An arginine on a helix of the target, a nuclear transport factor 2 family protein from Alphaproteobacteria, lies at the center of this site, surrounded by the heavy-chain loops of an antibody Fv.

Target sequence: MTPQVKHFLDNWHQAVRERDAERLSSIIAEGCELHSPVVWKPSADKHYLLHILMGVITVVEGFDYRQEWVSGNDLILEFTGTVEGKGLVGIDKITLNDEGQMVRIEVLIRPMNTLMEFAGKMREHALRYKPEAANG

Starting design: VH: QVQLQESGAGLVKPSETLSLTCGVAGGSINLHFWSWIRQPPGKGLEWIGEILNKSSTNYNPSLKSRVTISVDTSKSQFSLKLSSVTAADTAVYYCARQDPKNVFKYRFDYWGQGTLVTVSS VL: DIQMTQSPSILSASVGDRVTITCRASQSIGDDVAWYQQKPGKAPTLVIYDASDLQSGVPSRFSGTESGTEFTLTISSLQPDDFATYYCQQANSIPPTFGQGTKLEIK

The two are predicted to dock like this:
């Protein structure tokens, strides 16, 4: 594991634990792509990505990382939690650039019934996104 | 593939409740958001509301006090009730599927054929 | 509610013509516009989504554009099957709202 990858992971876990959007922003590259478990077309809007990530850790009750795999600049972070009392397991498939900044995240979630509850709650969260405020 | 079919009474008396059912064939009803949309004769379209599951509904604010949308997954059906109807509620009523390509956007890729409901004494 | 103002209300044209229908949103909605075609006695069918993306099975003579809060649907060479009523719809916010329609008639 390179120092850049270790720095990313330390900051990612601290930011998720503390719900620190500014810390997340510091390790995400401009134009980072979000590949969502419920929307096929990827987003390359970093501010939208930050809004969505903060929503995931709020919508998923008891959000916790269980296991991780690292291969060069590619990471898989497995998480668990519940939505409406139903358990879920998901992965964050992350790609870093050589500077240790995230340039792509793909999120995969099972099972389907919990994924649909997650989708409903995330849609309400996504509706609160305000692009004009994000320019700050 | 996915097929939607509206059914229910075509004539409703003023002040009574309009009640329609949409049968869903060729797909899993619990995997999508479903909507009701209406069109008064010779006029445009108005979204009534949506349902994902029994606890996850959203309604047009203009109709919210009179609308109930429900789902019966065992029968692969979802339903509309619109209370206290007047002549202004006369319309063709459509059920529709929200486009699953992006569940965050309110657009509709499959529609039923529509059913006319007339409110008249 | 976001208002969608559509023009013209009626458009007369001939087979082979290029036609453009315009829709304006009362506020910013990004590219969150859908276009529907509706023939008499039939349900609407989705033609364009995300302002410019063609729904599967829709002929390539249909296209859409976005400029700020103004959106267009263009049919590059009208066919007999294209005479119908067209609706724009904002897909950004609850309640989703439709333009009042454009009836495309044979001249």
């Amino acid at each position: 594991m390179t120092p850049q990858v270790k720095h990313f992971l330390d900051n990612w876990h601290q930011a998720v634990r503390e719900r620190d959007a500014e810390r997340l922003s510091s390790i995400i590259a401009e134009g980072c792509e979000l590949h969502s478990p419920v929307v096929w077309k990827p987003s390359a809007d970093k501010h939208y990505l930050l809004h969505i990530l903060m929503g995931v850790i709020t919508v998923v009750e008891g959000f916790d990382y269980r296991q991780e795999w690292v291969s060069g600049n590619d990471l898989i972070l497995e998480f668990t939690g519940t939505v409406e009392g139903k358990g879920l397991v998901g992965i964050d498939k992350i790609t870093l650039n050589d500077e240790g900044q995230m340039v792509r995240i793909e999120v995969l979630i099972r099972p389907m019934n919990t994924l649909m509850e997650f989708a409903g709650k995330m849609r309400e969260h996504a509706l609160r996104y305000k692009p004009e405020a994000a320019n700050g | 593939q996915v097929q939607l079919q509206e059914s229910g009474a075509g004539l409703v008396k003023p002040s009574e409740t309009l009640s329609l059912t949409c049968g869903v064939a060729g797909g899993s009803i619990n995997l999508h958001f479903w909507s009701w949309i209406r069109q008064p004769p010779g006029k445009g379209l108005e979204w009534i509301g949506e349902i994902l599951n029994k606890s996850s509904t959203n309604y047009n604010p203009s109709l919210k006090s009179r609308v109930t949308i429900s789902v019966d997954t065992s029968k692969s059906q979802f339903s509309l009730k619109l209370s206290s109807v007047t002549a202004a509620d006369t319309a063709v009523y459509y059920c529709a599927r929200q486009d699953p390509k992006n569940v965050f956007k309110y657009r509709f890729d499959y529609w039923g054929q529509g059913t006319l409901v007339t409110v008249s004494s | 509610d976001i208002q969608m103002t559509q023009s013209p209300s009626i458009l007369s044209a001939s087979v082979g013509d290029r036609v453009t229908i315009t829709c304006r949103a009362s506020q910013s909605i990004g590219d969150d516009v859908a276009w529907y075609q509706q023939k008499p006695g039939k349900a609407p069918t989705l033609v364009i989504y995300d302002a410019s993306d063609l729904q599967s099975g829709v002929p390539s003579r249909f296209s859409g554009t976005e400029s700020g809060t103004e959106f267009t649907l263009t049919i590059s060479s009208l066919q007999p099957d294209d005479f119908a009523t067209y609706y724009c719809q904002q897909a950004n916010s609850i309640p989703p709202t439709f333009g009042q329609g454009t009836k495309l008639e044979i001249k």

Every structure here is a model, and every verdict on binding is computed from it, not measured. Binder residues carry the prefix VH or VL, and unprefixed residues belong to the target. Numbering is sequential along each chain.

## Design 1

The swaps are VH Asn102→Phe + VL Asn92→Trp. The first asparagine, in CDR-H3, rests against Val39, and the second, in CDR-L3, grazes Leu127. For this binder, the predicted association is disfavored relative to the starting design, which remains the running best. No reliable pose emerges, so crowding by the rings is only a guess.

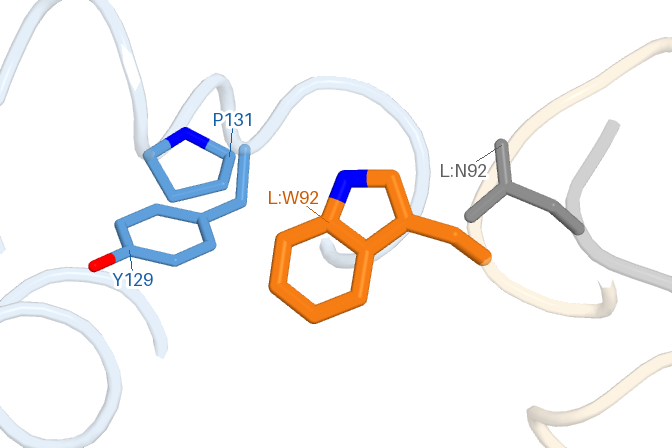
VL Asn92→Trp is shown with Tyr129 and Pro131, with the old side chain gray, the new one orange and target residues blue. Throughout, dashed lines are the polar contacts of just the one model drawn; a bond that most other predictions lack is treated as absent in the text.

## Design 2

In VH Glu50→Tyr + VH Val103→Gln, the CDR-H2 glutamate starts out salt-bridged to Arg123, while the valine meets Val38 and makes a backbone hydrogen bond to Arg123. Judged against the running best, the pair confers greatly diminished predicted binding. The pose is uncertain, but removing the arginine's charge partner is a plausible cause.

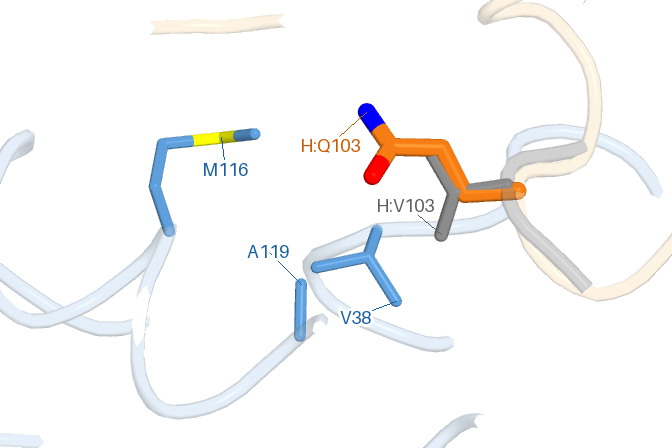
VH Val103→Gln is laid onto the earlier pose beside Val38, Met116 and Ala119.

## Design 3

VH Thr57→Gln + VH Tyr106→Gly replaces a CDR-H2 threonine with no lasting contact and a CDR-H3 tyrosine lying against Arg123 and Leu127. The model suggests that this makes a tighter binder, and it becomes the running best.

The glutamine only brushes Glu124, and the glycine Arg123. Elsewhere, VL Ile94 reaches Leu127, VH Leu31 meets Met116 and VH Ser55 meets Glu84, although VH Asn53 loses its hydrogen bond to Glu117. Removing the ring may let neighboring loops settle closer.

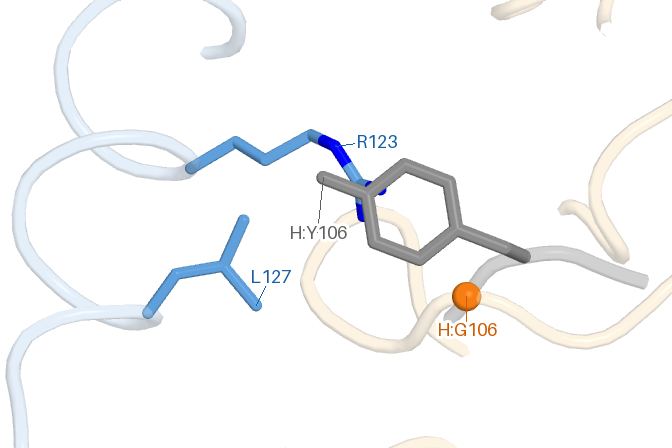
VH Tyr106→Gly is shown with Arg123 and Leu127.

## Design 4

VH Lys101→Leu + VH Phe104→Tyr alters CDR-H3. The lysine now only skims Val39 and Trp40, while the phenylalanine nestles among Val38, Val39, Met122, Arg123 and Ala126. What the pair produces is tighter predicted binding, and both swaps carry forward.

The leucine lies against Trp40 and forms a main-chain hydrogen bond with it, and VH Val103 gains a similar bond to Val38. The tyrosine keeps the ring's contacts and adds a backbone hydrogen bond to Arg123. Better pairing with the target's loop may explain the gain, though neither swap can claim it alone.

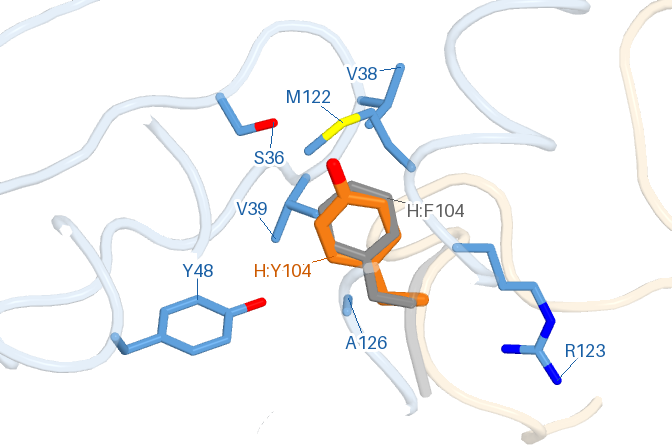
VH Phe104→Tyr is shown among Val38, Val39, Tyr48, Met122, Arg123 and Ala126.

## Design 5

VH Asn53→Lys + VH Tyr104→Gln changes a CDR-H2 asparagine that grazes Glu117 and the tyrosine in the pocket between the target's loop and helix. Judged against the running best, this variant's modeled hold is far looser.

The lysine gains a salt bridge to Glu117 and a hydrogen bond to Asn113. The glutamine hydrogen-bonds to Tyr48 but no longer packs against Met122, Arg123 or Ala126. New polar bonds apparently cannot repay the lost ring.

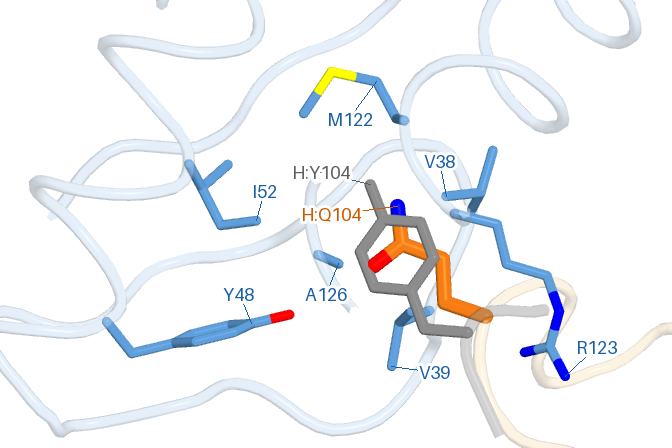
VH Tyr104→Gln is shown with Tyr48, Met122, Arg123 and Ala126.

## Design 6

In VH Lys105→Ser + VL Gly30→Asn, the CDR-H3 lysine lightly touches Arg123, and the CDR-L1 glycine has no stable contact. Given these swaps, the model expects improved binding, so this becomes the running best.

Neither position gains a contact, though VH Leu52 now meets Gly120. The contacts explain little, but removing a positive charge near Arg123 may help.

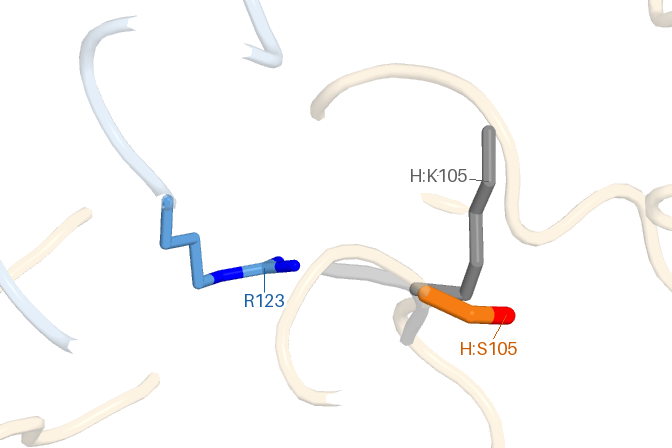
VH Lys105→Ser is shown beside Arg123.

## Design 7

VH Leu31→Phe + VH Leu101→Phe enlarges the CDR-H1 leucine on Met112 and the CDR-H3 leucine on Trp40. The predicted association is strongly disfavored relative to the running best.

Both rings keep the old contacts, and VH Phe31 adds Met116. However, VH Phe33 loses Met116 and Ala119, and VH Leu52 shifts from Gly120 to Met116. Extra bulk may disturb the fit along the helix, despite new hydrogen bonds elsewhere.

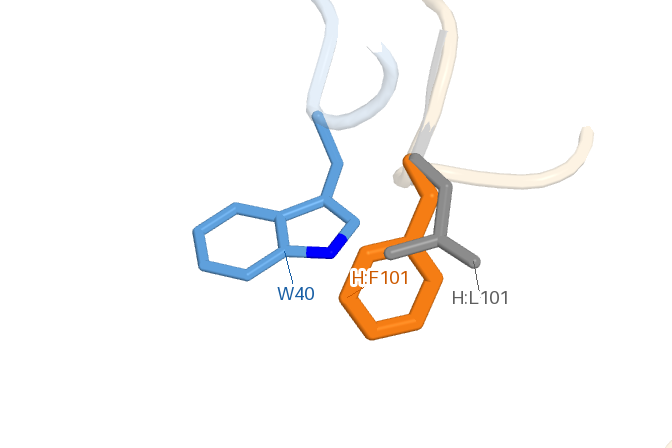
VH Leu101→Phe is shown beside Trp40.

## Design 8

VH Asn58→Lys + VH Tyr104→Phe replaces a CDR-H2 asparagine hydrogen-bonded to Glu124 and the pocket tyrosine, which by now also reaches the target's Ile52. Against the running best, the pair confers sharply diminished predicted binding.

The lysine forms a salt bridge with Glu124, but the phenylalanine loses Ile52, and VH Phe33 leaves Met116, Ala119 and Gly120. The lost packing probably outweighs the new charge pair.

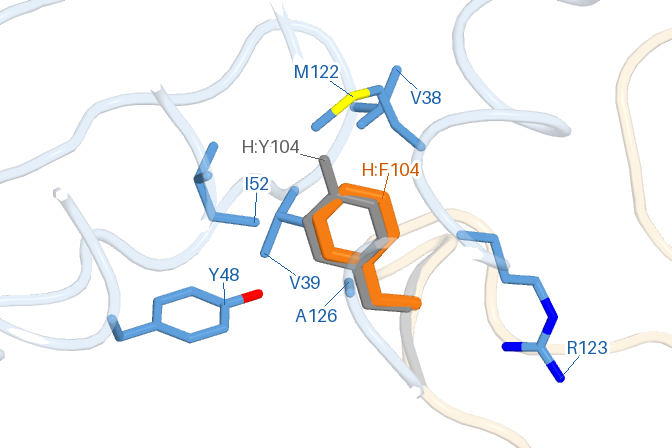
VH Tyr104→Phe is shown with the target's Val38, Val39, Tyr48, Ile52 and Met122.

## Design 9

VH Leu52→Tyr + VH Tyr104→Ala changes the CDR-H2 leucine lying over Gly120, Arg123 and Glu124, along with the pocket tyrosine. The prediction is a much looser binder. No trustworthy pose is found, but alanine would likely leave the pocket empty, and the new tyrosine may crowd the helix.

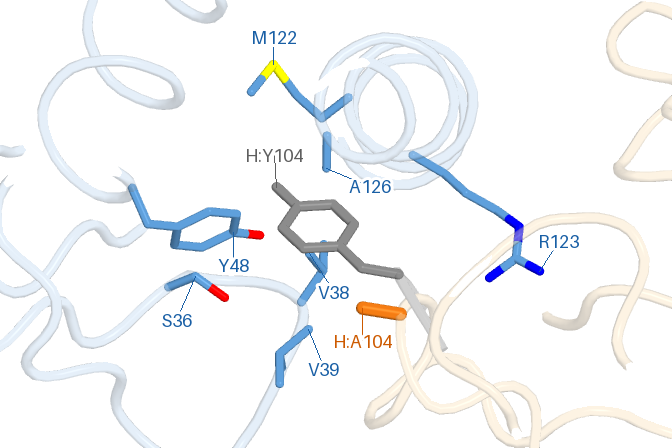
VH Tyr104→Ala is shown with Val38, Val39, Met122 and Arg123.

## Design 10

VH Leu52→Ile + VL Asp50→Arg reshapes that same helix-facing leucine and reverses a CDR-L2 charge at the edge of Lys41. What this produces in the model is far weaker binding.

The isoleucine retains only Gly120, VH Asn58 loses its bond to Glu124, and the new arginine presses against the like-charged Lys41. Both repulsion and isoleucine's different branching could contribute.

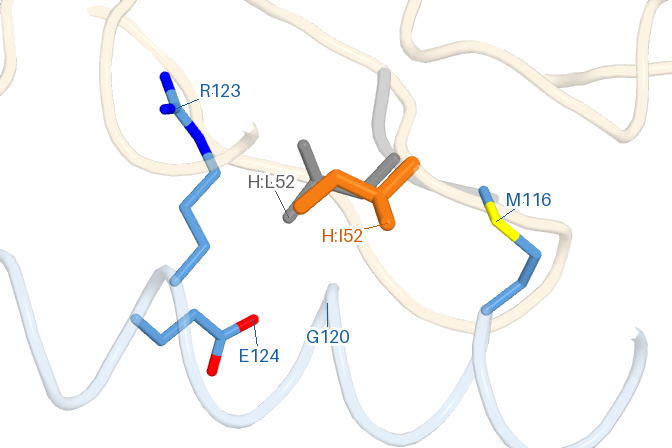
VH Leu52→Ile is shown with Met116, Gly120, Arg123 and Glu124.

## Design 11

VH Asn58→Phe + VL Asp50→Ile puts hydrophobic groups in place of Glu124's hydrogen-bond partner and the aspartate grazing Lys41. Judged against the running best, the variant's computed hold is much looser.

The ring spreads over Arg123, Glu124 and Leu127, while the isoleucine scarcely meets Lys41. The hydrogen bond is gone and VH Phe33 again loses Met116, Ala119 and Gly120, which may cost more than the ring supplies.

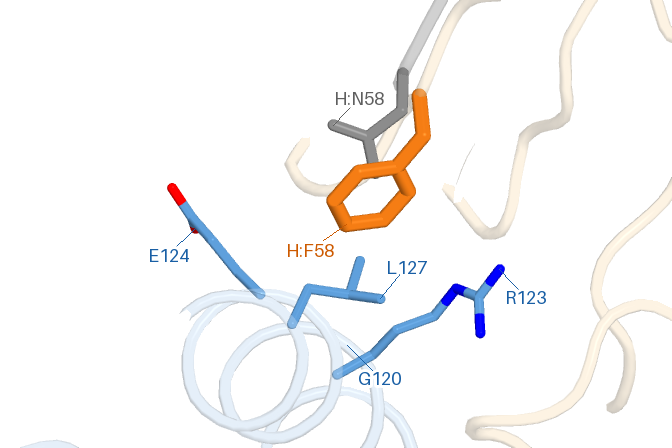
VH Asn58→Phe is shown with Gly120, Arg123, Glu124 and Leu127.

## Design 12

VH Asp99→Asn + VH Tyr104→Phe neutralizes a CDR-H3 aspartate with no persistent target contact and removes the pocket tyrosine's hydroxyl. Given these swaps, the model expects greatly diminished binding.

The asparagine also stays clear of the target. The ring loses the target's Ile52 and Ala126, and VH Phe33 sheds much of its helix contact. The aspartate may help shape the loop, though this design cannot establish that.

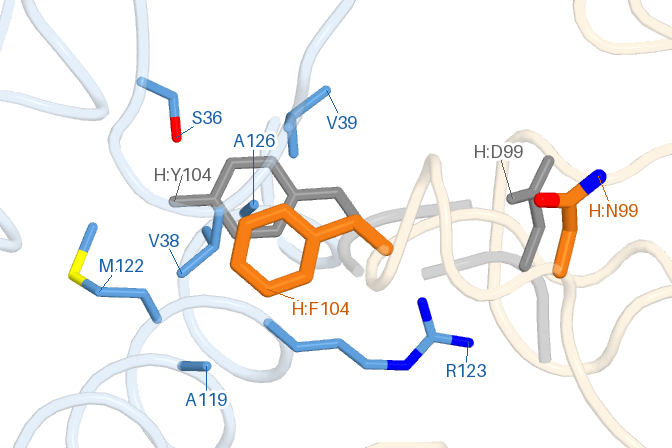
VH Asp99→Asn + VH Tyr104→Phe is shown with Val38, Val39, Met122, Arg123 and Ala126.

## Design 13

VH Tyr104→Phe + VL Asp31→Ile combines the same pocket swap with a change to a CDR-L1 aspartate salt-bridged to Lys41. The predicted association is disfavored relative to the running best.

Here phenylalanine keeps all the tyrosine's contacts. The salt bridge disappears, however, and VH Phe33 loses Met116 and Ala119, either of which could account for the decline.

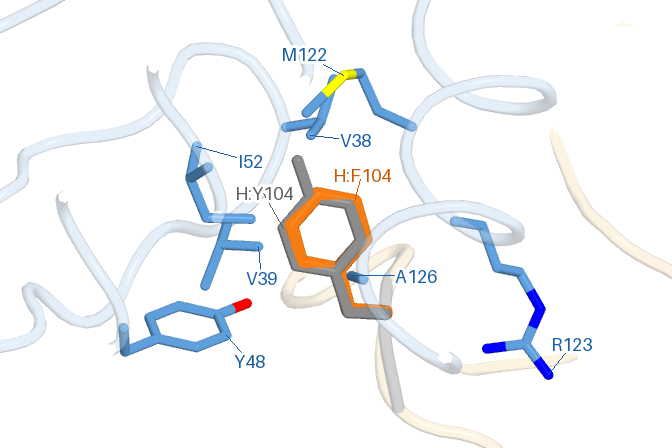
VH Tyr104→Phe is shown with the target's Val38, Val39, Ile52, Met122, Arg123 and Ala126.

## Design 14

VH Pro100→Asp + VH Tyr104→Phe replaces a CDR-H3 proline that brushes Val38, together with the pocket tyrosine. Against the running best, this confers much poorer modeled binding.

The aspartate finds no steady partner, and the ring packs only against Ala126, although its backbone bond to Arg123 survives. Since phenylalanine fills the pocket in design 13, proline's rigidity may be helping to aim the ring.

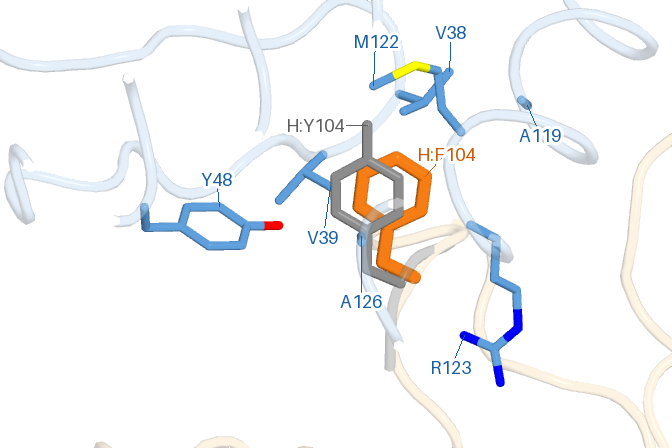
VH Tyr104→Phe is shown with Val38, Val39, Ala119, Arg123 and Ala126.

## Design 15

VH Tyr104→Pro + VH Gly106→Glu changes the pocket tyrosine and the glycine that skims Arg123. By prediction, this makes a far looser binder than the running best.

The glutamate gains a salt bridge to Arg123, but the proline hardly reaches the pocket and lacks the backbone hydrogen bond. As in design 5, an added charge pair seems a poor trade for the ring.

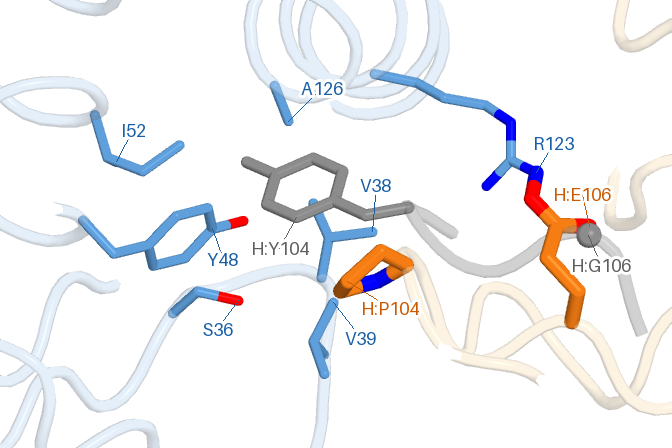
VH Tyr104→Pro + VH Gly106→Glu is shown with Val38, Val39, Tyr48 and Arg123.

## Design 16

VH Leu31→Asp + VH Glu50→Asn replaces the leucine on Met112 and the glutamate paired with Arg123. What the swaps produce is much weaker predicted binding. Without a dependable pose, the reason is conjecture: a charge lands beside a hydrophobic methionine, while Arg123 loses its counter-charge.

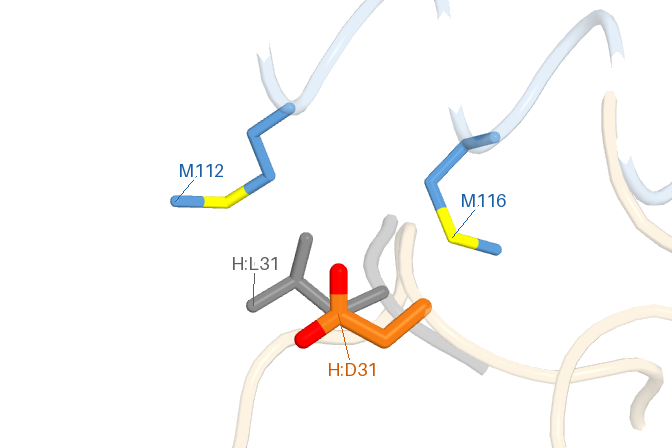
VH Leu31→Asp is laid onto the earlier pose beside Met112 and Met116.

## The overall best

Design 6 is the best, with far better predicted binding than the start and a confidently modeled interface. It carries VH Thr57→Gln + VH Lys101→Leu + VH Phe104→Tyr + VH Lys105→Ser + VH Tyr106→Gly + VL Gly30→Asn.

Final design: VH: QVQLQESGAGLVKPSETLSLTCGVAGGSINLHFWSWIRQPPGKGLEWIGEILNKSSQNYNPSLKSRVTISVDTSKSQFSLKLSSVTAADTAVYYCARQDPLNVYSGRFDYWGQGTLVTVSS VL: DIQMTQSPSILSASVGDRVTITCRASQSINDDVAWYQQKPGKAPTLVIYDASDLQSGVPSRFSGTESGTEFTLTISSLQPDDFATYYCQQANSIPPTFGQGTKLEIK

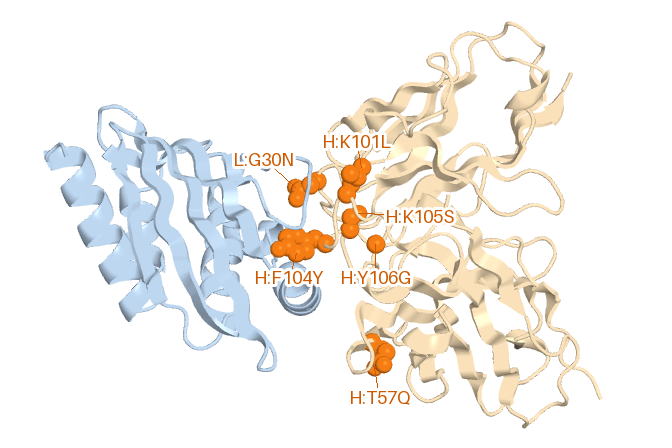
The final complex shows the target in pale blue and the binder in pale orange, with side chains that differ from the start as orange spheres.

## What this target wants

The swaps come in pairs, so preferences at single positions are inferences. The predictions favor an aromatic ring at VH 104, seated among Val38, Val39, Ile52, Met122, Arg123 and Ala126. Tyrosine appears in the best design, though phenylalanine can make the same contacts. Nearby, they favor VH Leu101 and VH Val103 pairing backbones with Trp40 and Val38, proline at VH 100, and small residues at VH 105 and VH 106.

Along the helix, they favor an acid at VH 50 for Arg123 and a hydrogen-bonding asparagine at VH 58 for Glu124. Close-fitting hydrophobic side chains cover the rest: VH Leu31 on Met112, VH Phe33 and VH Leu52 around Gly120, and VL Ile94 on Leu127. Lys41 is best met by acids, as VL Asp31 and VL Asp53 provide.

The predictions argue against removing the pocket ring, neutralizing VH Glu50, placing positive charge beside Lys41, or adding bulk or salt bridges at the expense of existing packing.